# Shaping a nanobody against a nucleotidyltransferase domain

The target was a nucleotidyltransferase domain-containing protein from an Anaerolineae bacterium. Its binding site combined a helical face, bearing both hydrophobic and charged side chains, with a neighboring strand and several loops.

Target sequence: MEEQTILTPEKLQYVLNEYKDLLLAELPGQIERLILFGSYARGDARAESDVDVMVIVNWPQTRLPNGFYPTYYNDPRWRKIIDLATDMMLKYTIVISPKVFSLERFEDGGEPLTREVKKEGVDLWQKNQILSTPGSPERMKD

Starting nanobody: QVQLQESGGGLVQAGGSLRLSCAASGNIEDLLYMGWYRQAPGKEREFVAAIGWSGRTSYADSVKGRFTISRDNAKNTVYLQMNSLKPEDTAVYYCASRLGRYWGQGTQVTVSS

Predicted starting complex, target first:
Amino acid sequence: MEEQTILTPEKLQYVLNEYKDLLLAELPGQIERLILFGSYARGDARAESDVDVMVIVNWPQTRLPNGFYPTYYNDPRWRKIIDLATDMMLKYTIVISPKVFSLERFEDGGEPLTREVKKEGVDLWQKNQILSTPGSPERMKD
Amino acid sequence: QVQLQESGGGLVQAGGSLRLSCAASGNIEDLLYMGWYRQAPGKEREFVAAIGWSGRTSYADSVKGRFTISRDNAKNTVYLQMNSLKPEDTAVYYCASRLGRYWGQGTQVTVSS
Repeated sequence: MEEQTILTPEKLQYVLNEYKDLLLAELPGQIERLILFGSYARGDARAESDVDVMVIVNWPQTRLPNGFYPTYYNDPRWRKIIDLATDMMLKYTIVISPKVFSLERFEDGGEPLTREVKKEGVDLWQKNQILSTPGSPERMKD
Repeated sequence: QVQLQESGGGLVQAGGSLRLSCAASGNIEDLLYMGWYRQAPGKEREFVAAIGWSGRTSYADSVKGRFTISRDNAKNTVYLQMNSLKPEDTAVYYCASRLGRYWGQGTQVTVSS
């Protein structure tokens, strides 16, 4: 098995649609948004680039007194998101790198990652909304 | 920074067993996808087995039913239990993370007939 290679736009779309469909089926009602970000969203991916996906969930995530948000690493629902990404890796020989944030944490805007995603992200899916350009990537709008 | 250190290789008779270990360190996101690859002399490196964070596994057809990959996330250690070994399994076995983004130094497994 060789290392991950650059995905064509067609294969990228296919893989992301399958991952989205699996997430929505396995976590019904729990996903608020899915956003592609990083090098594949910018169009500058290289051979070893991850497919970076922000998964925004409706789970509680309250800022701790030390200023950081707690991780979801012990949550079975987070484990499901990682397992589905693992399935994509094993099927398509790619690394999907999900970052799982609550809606509160994403809207906080205090973290560099959140600002990166808001600046350059491409919406893949959003609960209760029709994307403005179905079938085409577009920059995320706030 | 990811560090991967294999151990447990050696010489074994055909039909025997070995258990390889891979001690890993690094950020959890770099250790989500772990696996084993192998390279025999004069051949290209090939996939053996992979394991996700919560224990989902995949195997090359040539090792299914004989090899078992597992992990202990509390110890950041990945294992490869190799049973019913054949001379064709002779290779350097490498621990890897993220589909080969990071590699260990390898451990030799030699199966004599």

All structures and binding effects described here were computed, and none was tested by experiment. Residues are numbered sequentially along each chain, without an antibody numbering scheme.

In the starting model, the nanobody's Tyr33 lay against target Ala85, Thr86, Met89 and Val95 and hydrogen-bonded to the backbone of Ile96. Binder Leu99 shared part of this patch. Around it, binder Glu29, Arg56 and Arg98 formed salt bridges with target Lys99, Asp87 and Asp50, respectively. Each trial made one substitution in the parent, meaning the best design up to that point.

## CDR2 along the helical face

In trial 1, S54N in CDR2 was predicted to impair binding. Binder Ser54 had donated a hydrogen bond to target Asp83. Asparagine can also donate one, but its larger amide may have fitted the space less well. The variant could not be placed reliably on the target, so its contacts were unknown, and serine stayed.

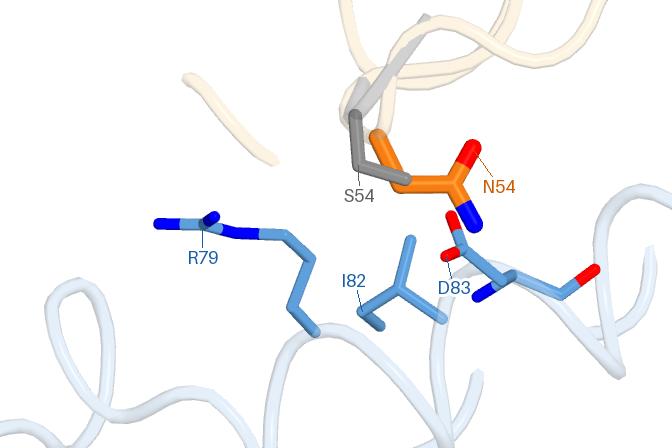
S54N, with the variant laid onto the parent's pose near target Arg79, Ile82 and Asp83, showing the old side chain in gray, the new one in orange and target residues in blue. Throughout, dashed lines are the polar contacts of just the one model drawn; the description keeps to bonds found in a majority of the models.

Trial 2 introduced A50V, and computed binding went up. Binder Ala50 had only grazed target Leu90, whereas valine rested against Met89. Elsewhere, binder Leu32 gained contact with target Trp78, and binder Leu99 lost contact with target Ile94. Valine's two extra methyl groups probably filled spare room beside the hydrophobic patch. This variant became the parent.

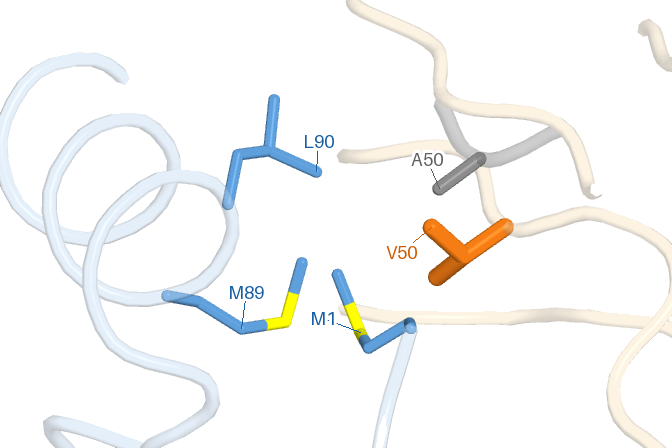
A50V beside target Met1, Met89 and Leu90.

With R56V in trial 3, the nanobody was predicted to bind much more weakly. Binder Arg56 had lain against target Asp83, hydrogen-bonded to its backbone and formed a salt bridge with Asp87, though it also sat near the like-charged Lys80. The variant gave no dependable model of the complex, but a short hydrocarbon side chain could have supplied neither polar interaction. Arginine was retained.

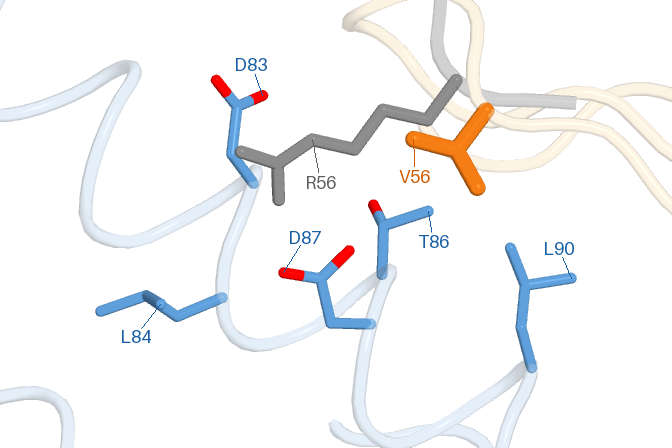
R56V among target Asp83, Thr86, Asp87 and Leu90.

## CDR1 beside target Tyr73 and Lys99

E29N, the substitution in trial 4, lowered computed binding and was dropped. In the parent, binder Glu29 touched target Tyr73 and Lys99. Asparagine kept the lysine contact and exchanged packing against the tyrosine for a hydrogen bond to it. Removing a negative charge beside a lysine may have cost more than the new bond returned.

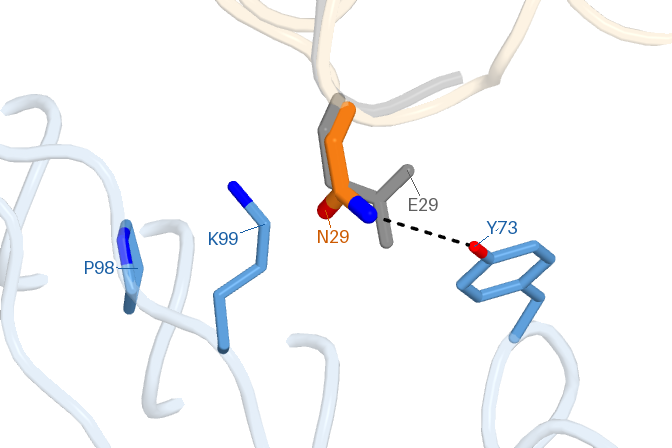
E29N near target Tyr73, Pro98 and Lys99.

Trial 5 tested E29D, which was predicted to improve binding. Aspartate preserved the packing against target Tyr73 and Lys99 and added a hydrogen bond to Tyr73. Aspartate and asparagine are nearly the same size, so comparing them suggested that a shorter side chain helped here provided it remained acidic. Asp29 joined Val50 in the parent.

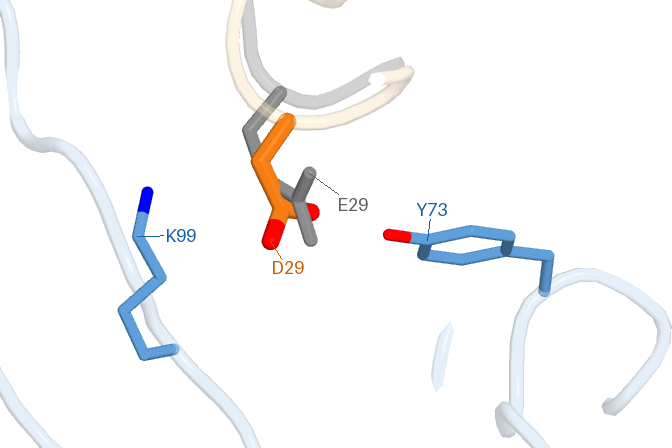
E29D with target Tyr73 and Lys99.

## CDR3 at the hydrophobic patch

In trial 6, L99F sent computed binding sharply down. Binder Leu99 had nestled among target Met1, Gln4, Met89 and Val95. Phenylalanine is also hydrophobic, but its broad, rigid ring may have been too bulky for that space. With no trustworthy placement of the variant, this explanation remained an inference. Leucine was kept.

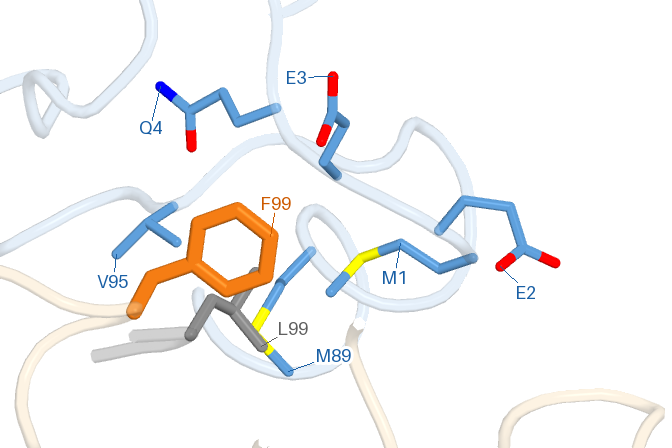
L99F among target Met1, Gln4, Met89 and Val95.

## CDR2 and CDR1 from target Trp78 to Ile96

Trial 7 made S54K, and the variant was predicted to bind far more weakly. A lysine near target Asp83 might seem an attractive replacement for the serine's hydrogen bond. However, it is much longer, and target Arg79 and Lys80 nearby carry the same charge. Crowding or repulsion could have contributed, though the modeled complex was too uncertain to tell. The parent was unchanged.

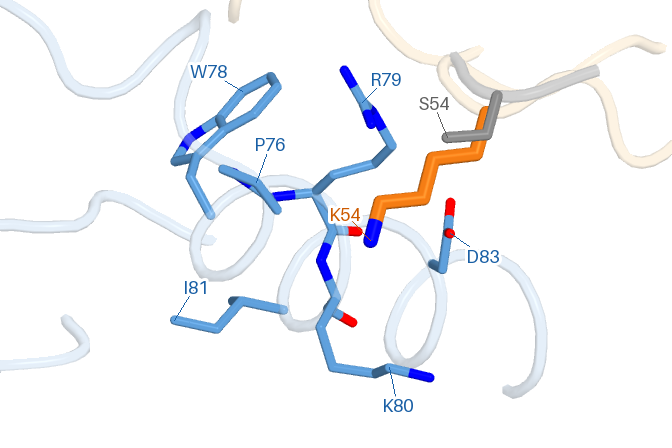
S54K, with the variant laid onto the parent's pose near target Trp78, Arg79, Lys80 and Asp83.

R56M was predicted to impair binding in trial 8 and was not adopted. Methionine maintained the arginine's contact with target Asp83 and added one with Thr86, but the salt bridge to Asp87 disappeared. The penalty was milder than valine's had been in an earlier parent. This suggested that a long, flexible side chain could do part of arginine's job, while the charge still mattered.

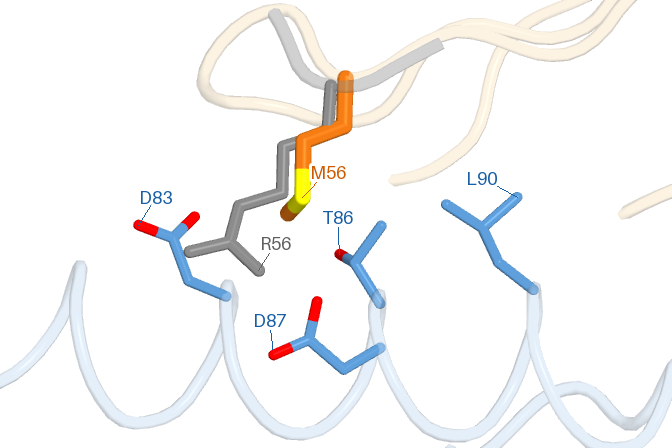
R56M beside target Asp83, Thr86, Asp87 and Leu90.

Computed binding fell steeply with W53V in trial 9. Valine still touched target Trp78, as binder Trp53 had, but other contacts shifted. Binder Asp29 no longer packed against target Tyr73 or Lys99, and binder Tyr33 lost target Val95. Binder Arg101 gained packing and a backbone hydrogen bond at target Glu48, plus a salt bridge to Asp50, which evidently did not compensate. The large ring may have helped seat the whole nanobody, and it stayed in the parent.

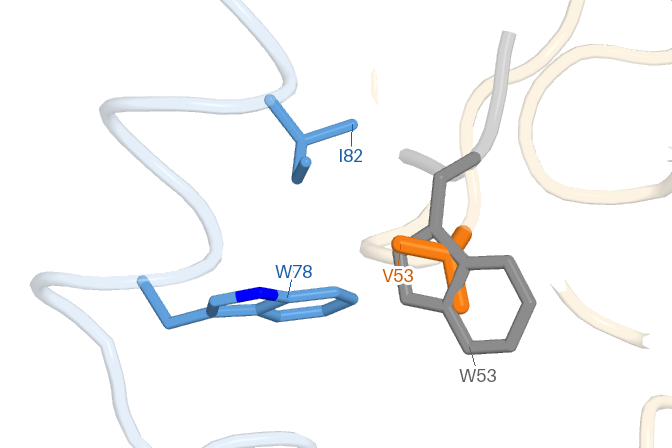
W53V next to target Trp78 and Ile82.

In trial 10, G52T was predicted to impair binding severely. Binder Gly52 had made only glancing contact with target Thr86, and the threonine variant's position could not be established. Glycine permits close approach and backbone angles that a branched residue resists, either of which might explain why a residue with so little contact mattered. Glycine remained.

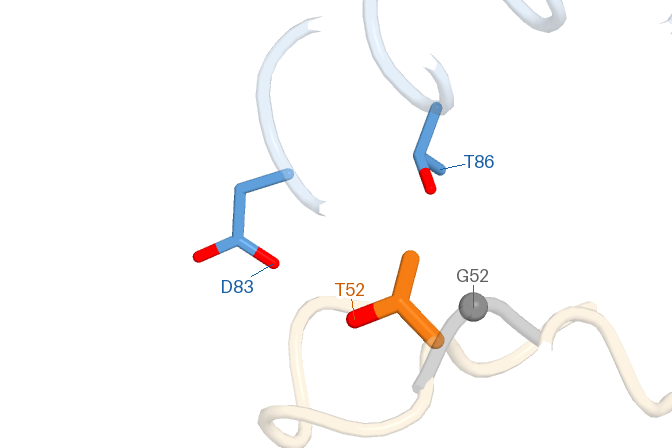
G52T facing target Asp83 and Thr86.

Trial 11 tried R56Y, and computed binding went far down. Binder Arg56 had touched target Asp83 and paired with Asp87, while tyrosine yielded no reliable arrangement to compare. Its stiff, neutral ring probably reproduced neither the flexibility nor the charge of arginine. The substitution was discarded.

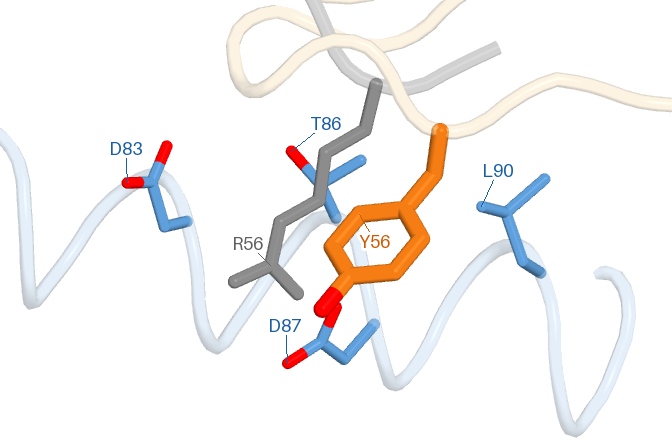
R56Y near target Asp83, Thr86, Asp87 and Leu90.

The Y33R variant of trial 12, altered in CDR1, was predicted to bind much more weakly. Arginine retained the hydrogen bond to the backbone of target Ile96 and the contact with Met89, but lost the tyrosine's packing against Thr86 and Val95. The hydrogen bond alone was apparently insufficient, and an aromatic ring likely suited this largely nonpolar surface better than a charged group. Tyr33 was kept.

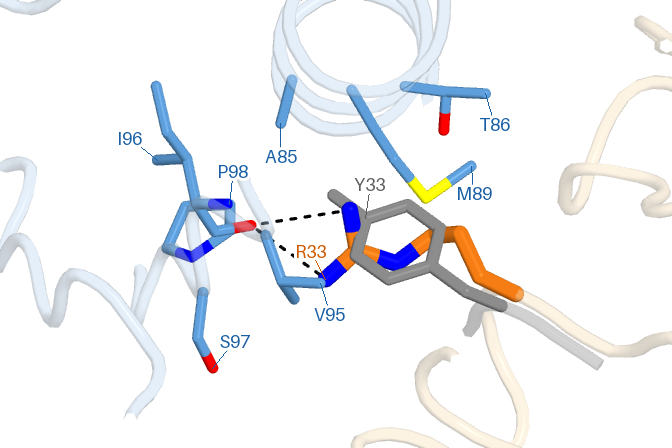
Y33R against target Thr86, Met89, Val95 and Ile96.

## CDR3 opposite target Asp50

R98K, in trial 13, was predicted to improve binding greatly. Binder Arg98 had formed a salt bridge with target Asp50. Lysine kept that bridge and also packed against Asp50 and Val95. Its compact charged tip may have let the side chain settle closer than arginine's broad guanidinium group allowed. Lys98 was carried forward with Asp29 and Val50.

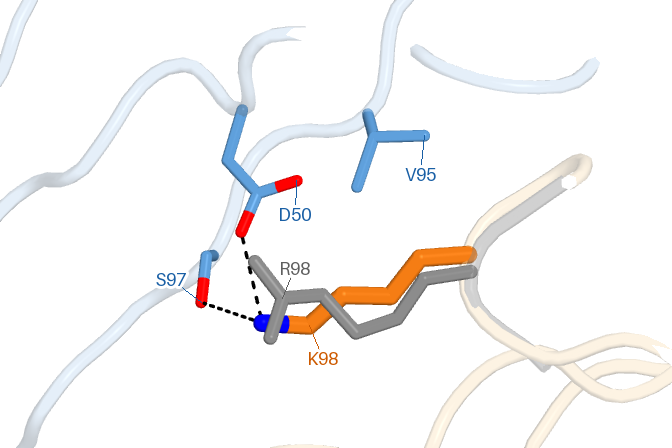
R98K beside target Asp50, Val95 and Ser97.

## CDR2 against target Trp78, Arg79 and Met89

Trial 14 repeated S54N in the updated parent, and computed binding dropped markedly. Binder Ser54 had touched target Arg79 and hydrogen-bonded to Asp83. Asparagine hydrogen-bonded to both residues, including the backbone of Arg79, and packed against Asp83. These seemingly richer contacts did not explain the loss, although its direction agreed with trial 1. Serine again stayed.

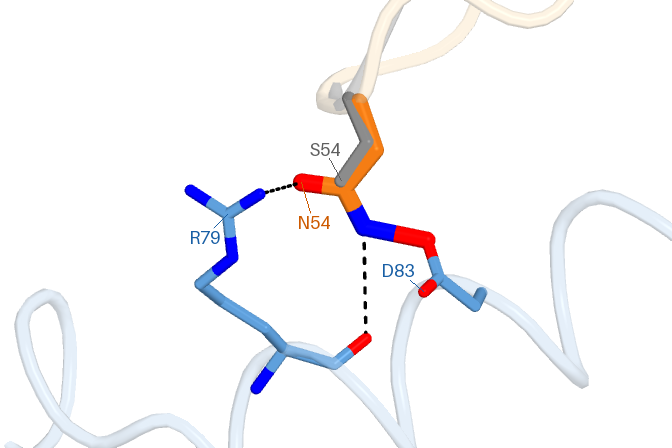
S54N with target Arg79 and Asp83.

In trial 15, W53Y left predicted binding about the same. Tyrosine lay against target Trp78, as tryptophan had, and also reached Arg79. Together with the valine result, this suggested that binder position 53 needed a broad aromatic face, which either ring could provide. Without a clear gain, the parent kept Trp53.

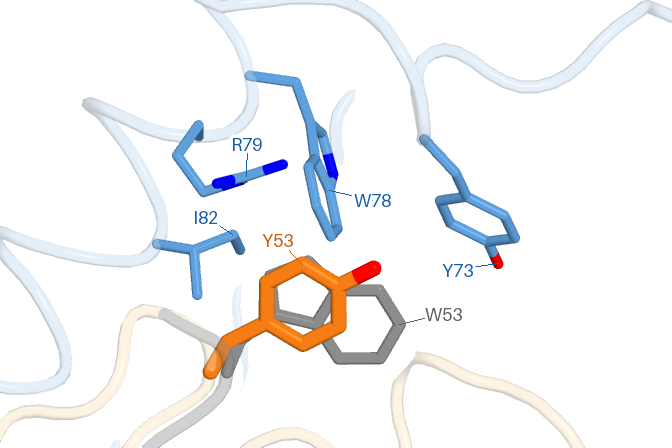
W53Y among target Tyr73, Trp78, Arg79 and Ile82.

With V50M in trial 16, the nanobody was predicted to bind more weakly, so valine remained. Both side chains touched target Met89, and the contacts alone did not account for the difference. Since valine had also outperformed alanine, the space probably suited a compact hydrophobic residue of intermediate size.

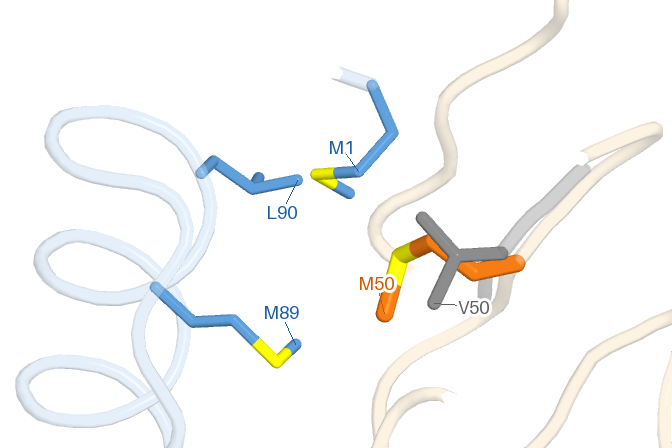
V50M beside target Met1, Met89 and Leu90.

## The interface as a whole

The best design carried E29D+A50V+R98K and was predicted to bind far more tightly than the starting nanobody. Its interface was modeled with confidence and included a salt bridge between binder Asp29 and target Lys99.

Final nanobody: QVQLQESGGGLVQAGGSLRLSCAASGNIDDLLYMGWYRQAPGKEREFVAVIGWSGRTSYADSVKGRFTISRDNAKNTVYLQMNSLKPEDTAVYYCASKLGRYWGQGTQVTVSS

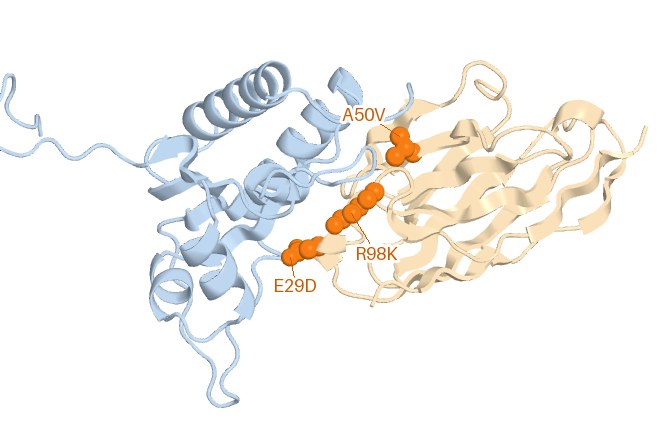
The final complex, with the target in pale blue, the binder in pale orange and the side chains changed by E29D+A50V+R98K as orange spheres.

The predictions favored a binder that covered the patch around target Met89 and Val95 with closely fitted side chains: tyrosine at position 33, valine at 50 and leucine at 99. They also favored an aromatic ring, tryptophan or tyrosine, at binder position 53 against target Trp78. Around this center, the preferred residues were charged, with binder Asp29 facing target Lys99 and Tyr73, binder Arg56 facing target Asp87, and binder Lys98 facing target Asp50.

The predictions argued against enlarging binder Gly52 or Ser54, removing the charge at 29 or 56, giving up the ring at 33 or 53, and placing methionine at 50 or phenylalanine at 99. Every computed gain came from keeping a side chain's chemical character while adjusting its size or shape.